# Mutations in a minibinder for a Bacillota L,D-TPase domain

The target is the L,D-TPase catalytic domain-containing protein from Bacillota. Nothing here has been tested at the bench: the structures and the effects on binding are all computed by a model.

Target sequence: MHSFPNPGTGEDKIIINKSTNTLYFYRVGELYKTYPVATGKEPQYTPEGSFKIANKVEDYGDELKEQLGKCWMGLSVPYEKDNRADSDDRAPLGKKYGIHGTNEPDSIGRHVSGGCIRMNNEQAVELFTLVDVGTPVEIR

Starting binder, the first reference: MSKEYPMVQLMAYDPEDGDYAVFDLKPEDEDKLWDDYTEEEKEEMYEKAREFAKELKEEGYTRVEAFLLLGADGTYTAEQIEV

Predicted complex (target, then binder):
């Protein structure tokens, strides 16, 4: 018996569940894709809340292509929700949260990132084609 | 009508985290099209990217890269800035 989150809406939406490291993409209120992800190594590194896809970027070049899956889906996490470690000054330097690929496929399903949501590269590219700027993203 | 706005993004490896970090640098005038920038204004944007990249290297980040992002409505393509 498997369950998945109720989107609470008839629109497109992403729900990320940190405890199960699972990303759910809903198209017009119906579950369309489910992806395994990696999230922050400490619970506070990946903030919970209701956000949006803030920007989408592609064509970074070959080296980042291998590390980020050729694309970046930025999240609208406000500064006050950035609770990553102070020793690296992330908030003052304007570090961003995003959904992207990885060159560490063994990390998927684990709590190991610096705060971003990692996906397998091919799955990140697929999600990139499915979402628009402004797509709601809920992190639980 | 296709309009392109610039933004700068940097990426760098954070050895304390063991992960990449991403930084956005927005221009002062977010409503100015890239085509309306003078060459001097473009160079100023590149220099700000290089200054930020230098700051990241001094903070201990490695593999620092900078990108000019061109696009509209939050969707961009990237073009590398040498840093």
């Amino acid at each position: 018996m498997h369950s998945f989150p109720n989107p609470g809406t008839g629109e497109d939406k992403i729900i990320i569940n940190k405890s199960t490291n699972t990303l759910y993409f809903y198209r017009v209120g119906e579950l369309y894709k489910t992806y395994p992800v990696a999230t922050g190594k400490e619970p506070q590194y990946t903030p919970e809340g209701s956000f949006k896809i803030a920007n989408k970027v592609e064509d970074y070049g070959d080296e980042l292509k291998e590390q980020l899956g050729k694309c970046w889906m930025g999240l609208s996490v406000p500064y006050e929700k950035d609770n990553r470690a102070d020793s690296d000054d992330r908030a003052p330097l304007g570090k961003k949260y995003g959904i992207h690929g990885t060159n560490e496929p063994d990390s998927i399903g684990r709590h190991v990132s610096g705060g971003c949501i990692r996906m397998n590269n091919e799955q990140a590219v697929e999600l990139f084609t499915l979402v628009d700027v402004g797509t709601p993203v809920e992190i639980r | 009508m296709s309009k392109e706005y610039p933004m700068v993004q940097l990426m760098a490896y954070d050895p304390e985290d063991g992960d990449y970090a991403v930084f956005d640098l927005k221009p002062e005038d977010e409503d100015k099209l890239w085509d309306d920038y003078t060459e001097e204004e473009k160079e100023e944007m590149y220099e700000k990217a290089r200054e930020f990249a230098k700051e990241l290297k001094e903070e201990g980040y490695t593999r620092v890269e900078a990108f000019l992002l061109l696009g509209a409505d939050g969707t961009y393509t990237a073009e590398q800035i040498e840093v």

## Round 1: Y20F, G74D, T75D

The mutations are Y to F at position 20, G to D at position 74 and T to D at position 75. Together they are predicted to be severely damaging. In the reference, the binder's Y20, on strand 2, hydrogen-bonds to the target's Q67 and lies against it. F20 still covers Q67 and reaches L68, but the hydrogen bond is gone. In the loop before strand 4, D74 keeps the backbone pairing with the target's K56 and adds contact with N55 and V133, while D75 only grazes K56. The whole binder also shifts, so the loss cannot be pinned on one residue; a missing polar partner for Q67 may contribute. The reference is unchanged.

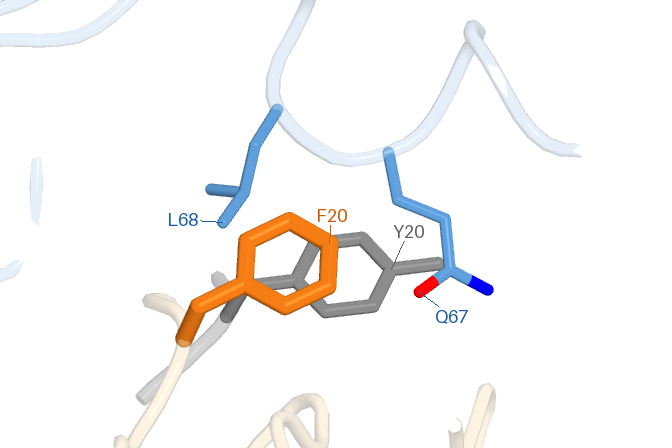
Close-up of Y20F, with the old side chain in gray, the new one in orange and the target's Q67 and L68 in blue. In every panel, a dashed line is a polar contact in that particular model; the text counts only contacts that most of the models share.

## Round 2: F23L, E55R, Y61G

This round combines F to L at position 23, E to R at position 55 and Y to G at position 61. It is expected to reduce affinity greatly. F23, on strand 2, and Y61, in a loop, both rest against the target's K95, and neither replacement keeps a steady contact. Position 55, on helix 1, touches nothing before or after. A likely reason is the loss of two aromatic rings that cover the lysine. The reference stays as it was.

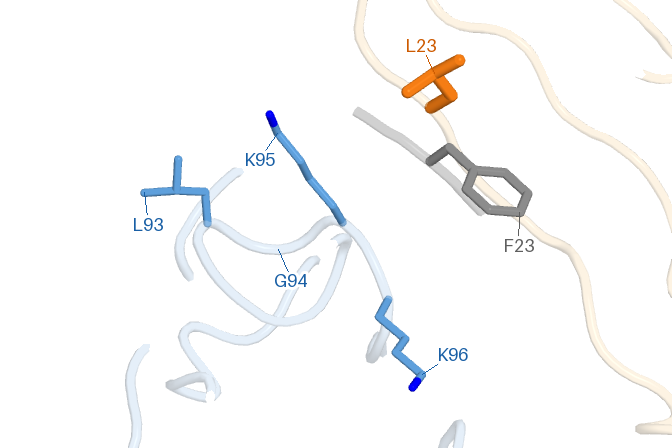
Close-up of F23L beside the target's L93, G94, K95 and K96.

## Round 3: E16T, F23T, D73W

Here the changes are E to T at position 16, F to T at position 23 and D to W at position 73. Binding is predicted to be strongly impaired. T23 leaves K95 and makes only a slight contact with the target's A91. The loop residue E16 gives up a glancing contact with K41, and W73 touches V133 as lightly as D73 did. Elsewhere, the binder's D24 separates from K96 and Y76 from N55. Threonine is probably too small to replace the phenylalanine ring over K95, though the trio was tried only together. The reference is kept.

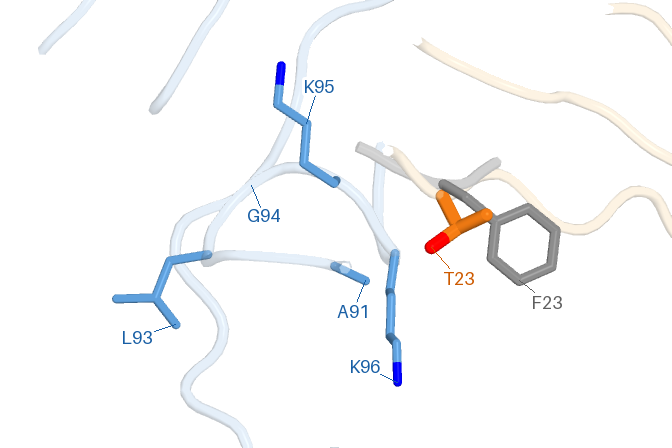
Close-up of F23T beside the target's A91, L93, G94, K95 and K96.

## Round 4: G18K, F23E, E65K

The mutations are G to K at position 18, F to E at position 23 and E to K at position 65, and the model rates the set as highly damaging. K18, on strand 2, gains a backbone hydrogen bond to the target's R118. K65, on strand 3, lies along E63 and L64, where E65 had placed a like charge near E63. E23, however, loses K95 and ends up near D88, another acid. That repulsion may outweigh the gains. V22 also loses its backbone pairing with K96. The reference does not change.

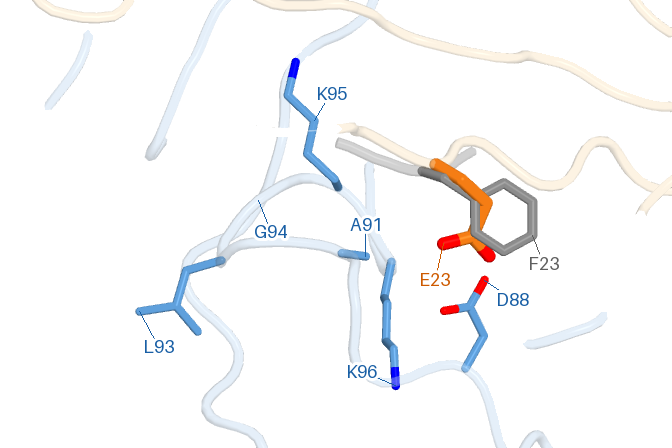
Close-up of F23E beside the target's D88, A91, L93, G94, K95 and K96.

## Round 5: D24E, T77K, Q80R

These are D to E at position 24, T to K at position 77 and Q to R at position 80. The combination is predicted to be advantageous. E24, on strand 2, retains D24's hydrogen bond to the target's N55 and its contact with K96. On strand 4, K77 lies along E58 and D59, which T77 only grazed, and R80 forms a salt bridge with E63 where Q80 had no partner. Positive side chains plausibly suit this acidic stretch of the target, although the three changes are not separated. All three are carried into the new reference.

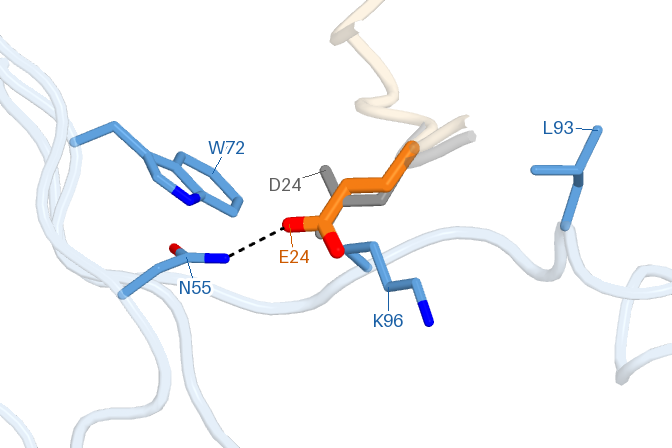
Close-up of D24E beside the target's N55, W72, L93 and K96.

## Round 6: D19E, E24K, Y61F

Three mutations are tried: D to E at position 19, E to K at position 24 and Y to F at position 61. They are expected to reduce affinity by a large margin. E19, on strand 2, preserves every contact of D19, including the salt bridge with the target's R118. K24 loses the hydrogen bond to N55 and the contact with K96; F61 loses both its hydrogen bond to K95 and its place against that residue. The binder's D14 and D17 also give up their salt bridges with K95 and R84. A lysine at 24 probably sits poorly near the target's own K96. The round 5 design remains the reference.

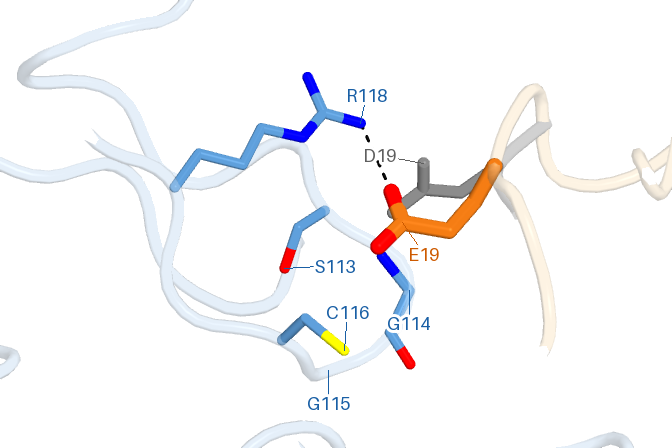
Close-up of D19E beside the target's S113, G114, G115, C116 and R118.

## Round 7: M11S, E65R, D73N

The set is M to S at position 11, E to R at position 65 and D to N at position 73, and it is predicted to improve binding. On strand 1, M11 lies against the target's Y60, L64 and L68; S11 exchanges that for a hydrogen bond to Q67. E65 hydrogen-bonds to Q67 but sits near E63, while R65 lies against Q67 without the like charge. N73 grazes V133 just as D73 did. Relief of the repulsion at E63 is one plausible reason, but no mutation is isolated. All three join the reference.

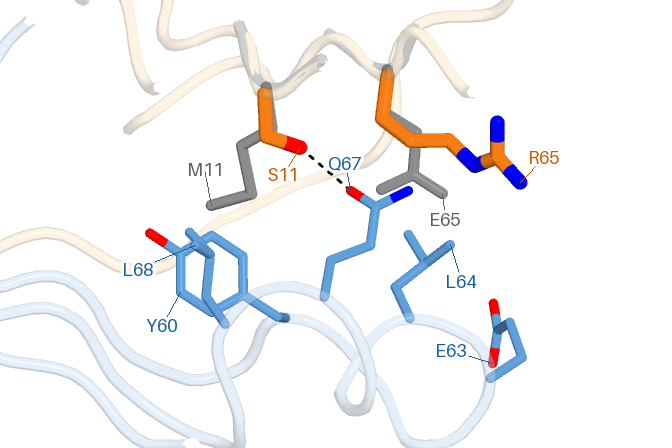
Close-up of E65R and M11S beside the target's Y60, E63, L64, Q67 and L68.

## Round 8: K26L, G74L, T75V

With K to L at position 26, G to L at position 74 and T to V at position 75, the model sees essentially no change: the set is predicted to be tolerated. L74 keeps the backbone pairing with the target's K56 and adds contact with N55 and V133. V75 rests more firmly on K56, and position 26 touches nothing either way. Y76 loses its contact with N55, which may offset part of the added nonpolar contact. Without a gain, none of these mutations is carried forward.

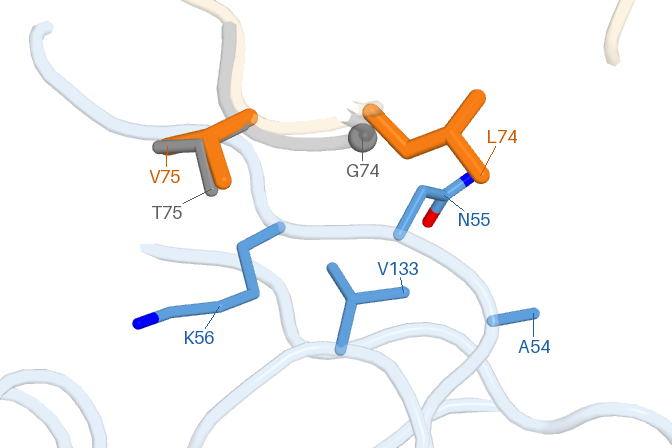
Close-up of G74L and T75V beside the target's A54, N55, K56 and V133.

## Round 9: D14P, E24N, K77Y

This round brings D to P at position 14, E to N at position 24 and K to Y at position 77. It is predicted to be severely damaging. In the reference, D14 on strand 1 forms a salt bridge with the target's K95, E24 bonds to N55 and lies against K96, and K77 lies along E58 and D59. The model cannot place the mutated binder reliably, so there are no new contacts to interpret. All three mutations remove a charge that faces an oppositely charged target residue, which may matter. The reference stands.

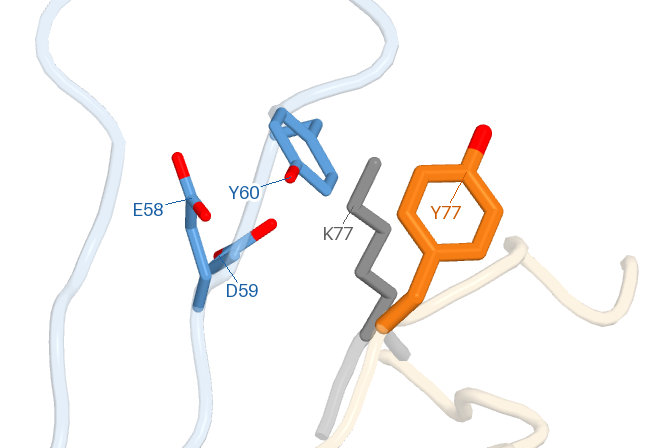
Close-up of K77Y beside the target's E58, D59 and Y60.

## Round 10: S11M, E24D, R65Y

The mutations are S to M at position 11, E to D at position 24 and R to Y at position 65; the first two restore starting residues. The effect is predicted to be strongly damaging. M11 recovers the target's Y60, L64 and L68 but loses Q67. D24 only brushes N55 and P92, and Y65 moves from Q67 to E63 and L64. The binder shifts, and V22 loses its backbone pairing with K96. D24 reached N55 and K96 in the starting design, so its shorter length alone is not a sufficient explanation. The reference is retained.

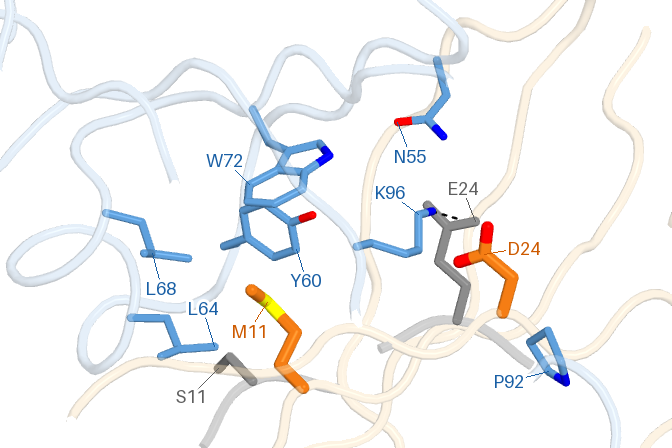
Close-up of E24D and S11M beside the target's N55, Y60, L64, L68, W72, P92 and K96.

## Round 11: A21Q, F23E, E59Q

Now A to Q at position 21, F to E at position 23 and E to Q at position 59 are combined, and binding is predicted to be impaired. Q21 stays against the target's K95. F23 covers L93, G94 and K95, whereas E23 has only slight contacts in that area. On helix 1, Q59 loses a faint contact with L93. D14 and Y61 also let go of K95. An acid could attract K95, but it probably cannot replace the nonpolar cover of the ring. The reference holds.

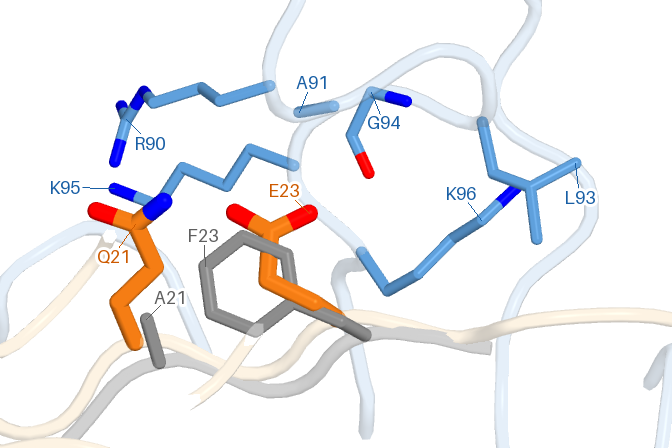
Close-up of F23E and A21Q beside the target's R90, A91, L93, G94, K95 and K96.

## Round 12: E59N, R63Q, L69M

The changes are E to N at position 59, R to Q at position 63 and L to M at position 69. They are expected to reduce affinity. Yet Q63 keeps the backbone hydrogen bond to the target's Q67, and M69, on strand 3, still covers V57. The visible losses are at unmutated binder residues: F67 leaves Y60, Y76 leaves V57 and A78 loses its backbone pairing with E58. The mutated positions themselves do not explain the result. The reference is not replaced.

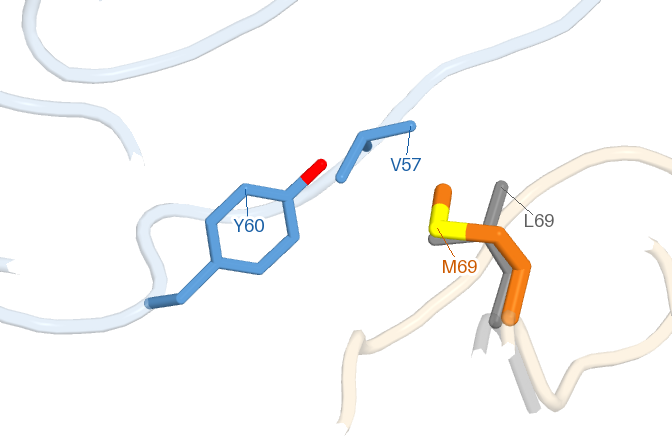
Close-up of L69M beside the target's V57 and Y60.

## Round 13: D17N, L56H, T75S

D to N at position 17, L to H at position 56 and T to S at position 75 are predicted to be neutral overall. D17, in a loop, forms salt bridges with the target's R84 and K95 but also lies near the acid D88. N17 keeps only the backbone hydrogen bond to K41. H56 loses a faint contact with L93, and S75 behaves like T75. The attraction and repulsion around D17 may roughly cancel, which would make its charge dispensable. The reference remains in place.

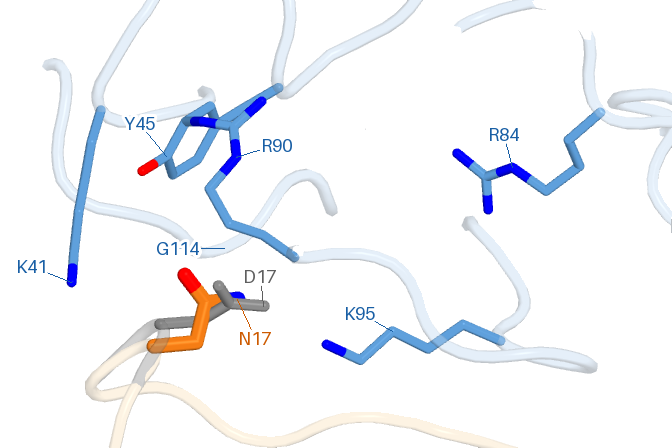
Close-up of D17N beside the target's K41, Y45, R84, R90, K95 and G114.

## Round 14: D17L, Y46R, G74L

The trio is D to L at position 17, Y to R at position 46 and G to L at position 74. It is predicted to be advantageous. L17 keeps the backbone hydrogen bond to the target's K41 and exchanges the salt bridges for contact with Y45, R84 and G114. L74 again meets N55 and V133 while still pairing with K56. Position 46, on helix 1, has no steady target contact with either residue. Added nonpolar surface at 17 and 74 is a plausible reason, but the shares are unknown. All three mutations enter the reference.

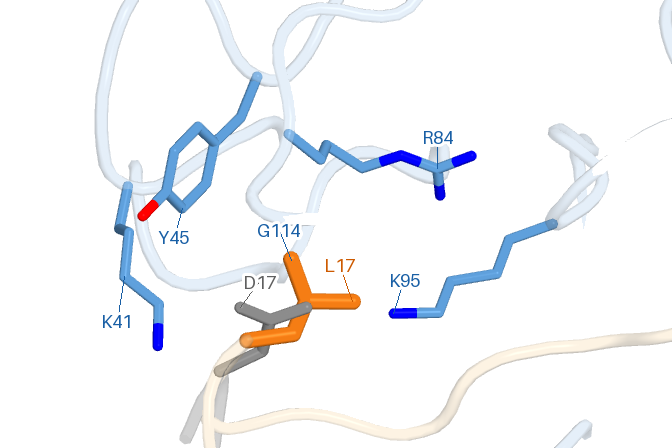
Close-up of D17L beside the target's K41, Y45, R84, K95 and G114.

## Round 15: Y20H, F23L, R65F

With Y to H at position 20, F to L at position 23 and R to F at position 65, binding is predicted to be impaired. H20 stays against the target's Q67 and adds a hydrogen bond to it. L23 leaves K95 for A91. F65 gives up R65's salt bridge with E66 and its side-chain hydrogen bond to the backbone of K65, keeping only contact with K65. An uncharged ring at 65 probably cannot satisfy E66. The reference is untouched.

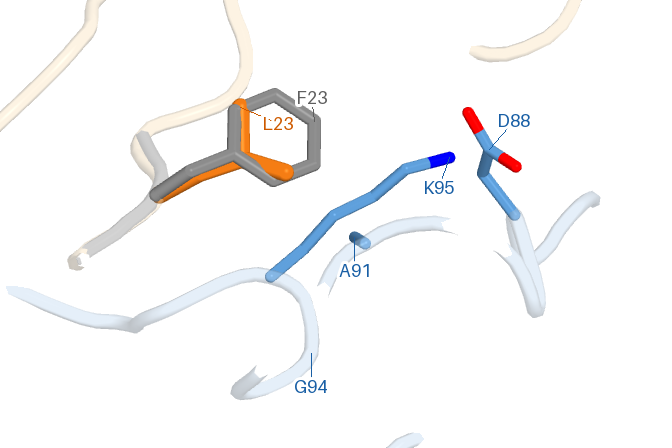
Close-up of F23L beside the target's D88, A91, G94 and K95.

## Round 16: L17V, R65A, N73D

The mutations are L to V at position 17, R to A at position 65 and N to D at position 73, and they are expected to reduce affinity. V17 keeps the backbone hydrogen bond to the target's K41 but loses Y45, R84 and G114. A65 drops the salt bridge with E66 and only skims Q67. D73 grazes V133 as N73 does. Both V17 and A65 are probably too small to fill their predecessors' places. The reference carries on unchanged.

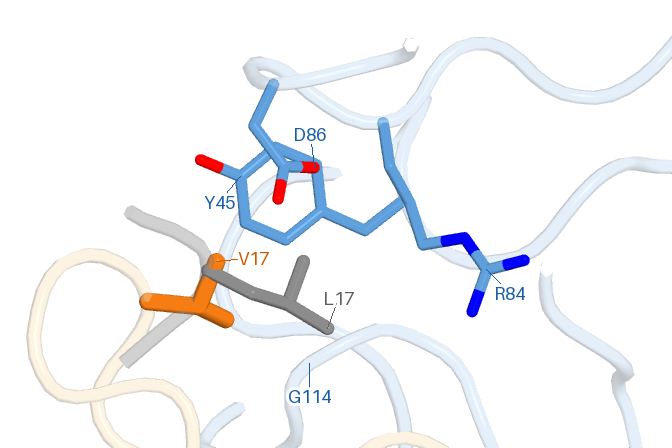
Close-up of L17V beside the target's Y45, R84, D86 and G114.

## Round 17: L56K, R65K, Y76G

Last come L to K at position 56, R to K at position 65 and Y to G at position 76, predicted to be severely damaging. K65 remains well engaged, with salt bridges to the target's E63 and E66. G76, on strand 4, loses the backbone pairing with K56 and E58 and the cover over V57. The binder shifts, and D14 and Y61 lose K95. Glycine's missing side chain may leave V57 exposed, though the round does not isolate it. The reference is unchanged.

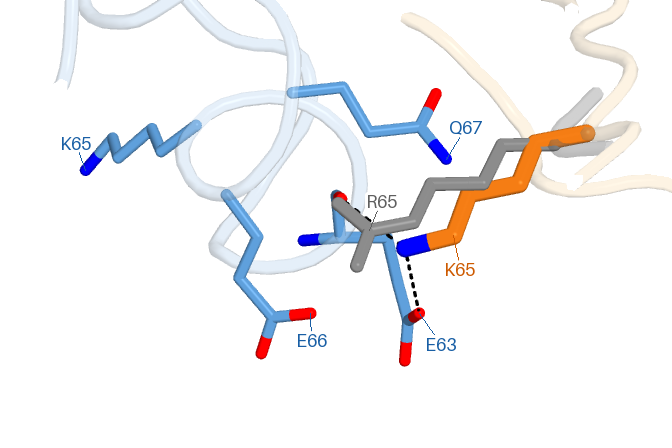
Close-up of R65K beside the target's E63, K65, E66 and Q67.

## The final design

The round 14 design is the overall best, and it is predicted to bind far better than the starting binder. It carries M11S, D17L, D24E, Y46R, E65R, D73N, G74L, T77K and Q80R.

Final binder: MSKEYPMVQLSAYDPELGDYAVFELKPEDEDKLWDDYTEEEKEEMREKAREFAKELKEEGYTRVRAFLLLGANLTYKAERIEV

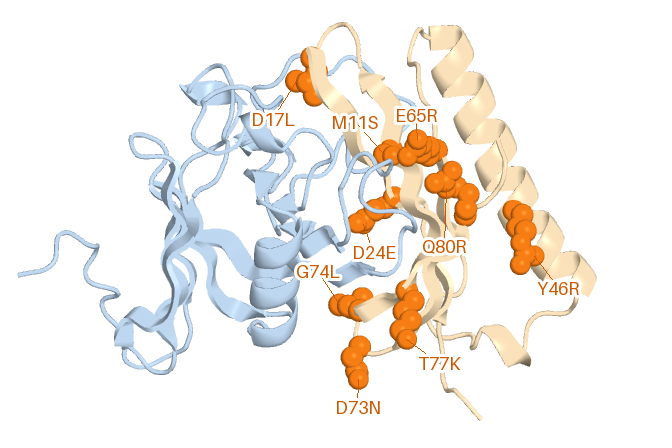
The whole final complex, with the target in pale blue, the binder in pale orange and the side chains that differ from the start as orange spheres.

## What this target wants from a binder

The predictions favor aromatic cover over the target's K95. Every round that replaces F23 with L, T or E is unfavorable, as are both rounds that change Y61, though always alongside other mutations. Acids suit the surrounding basic patch: D14 faces K95, and E24 serves N55 and K96, where K and N appear only in damaging rounds. D19 meets R118, and E19 keeps the same contacts.

Around E58, D59, E63 and E66, positive side chains look best: K77, R80 and R65. At 65, the rounds with F, A, Y or K are all unfavorable, but K65 keeps good contacts, so its own effect is uncertain. Leucine at 17 offers nonpolar bulk near Y45 and G114; valine there loses that contact. Leucine at 74 is at least tolerated, and Y76 appears worth keeping over V57.

What the predictions advise against is an acid near D88 or E63, a lysine near K96, and small residues where a large side chain covers the target. Because every round mixes three mutations, these remain tendencies rather than measured contributions.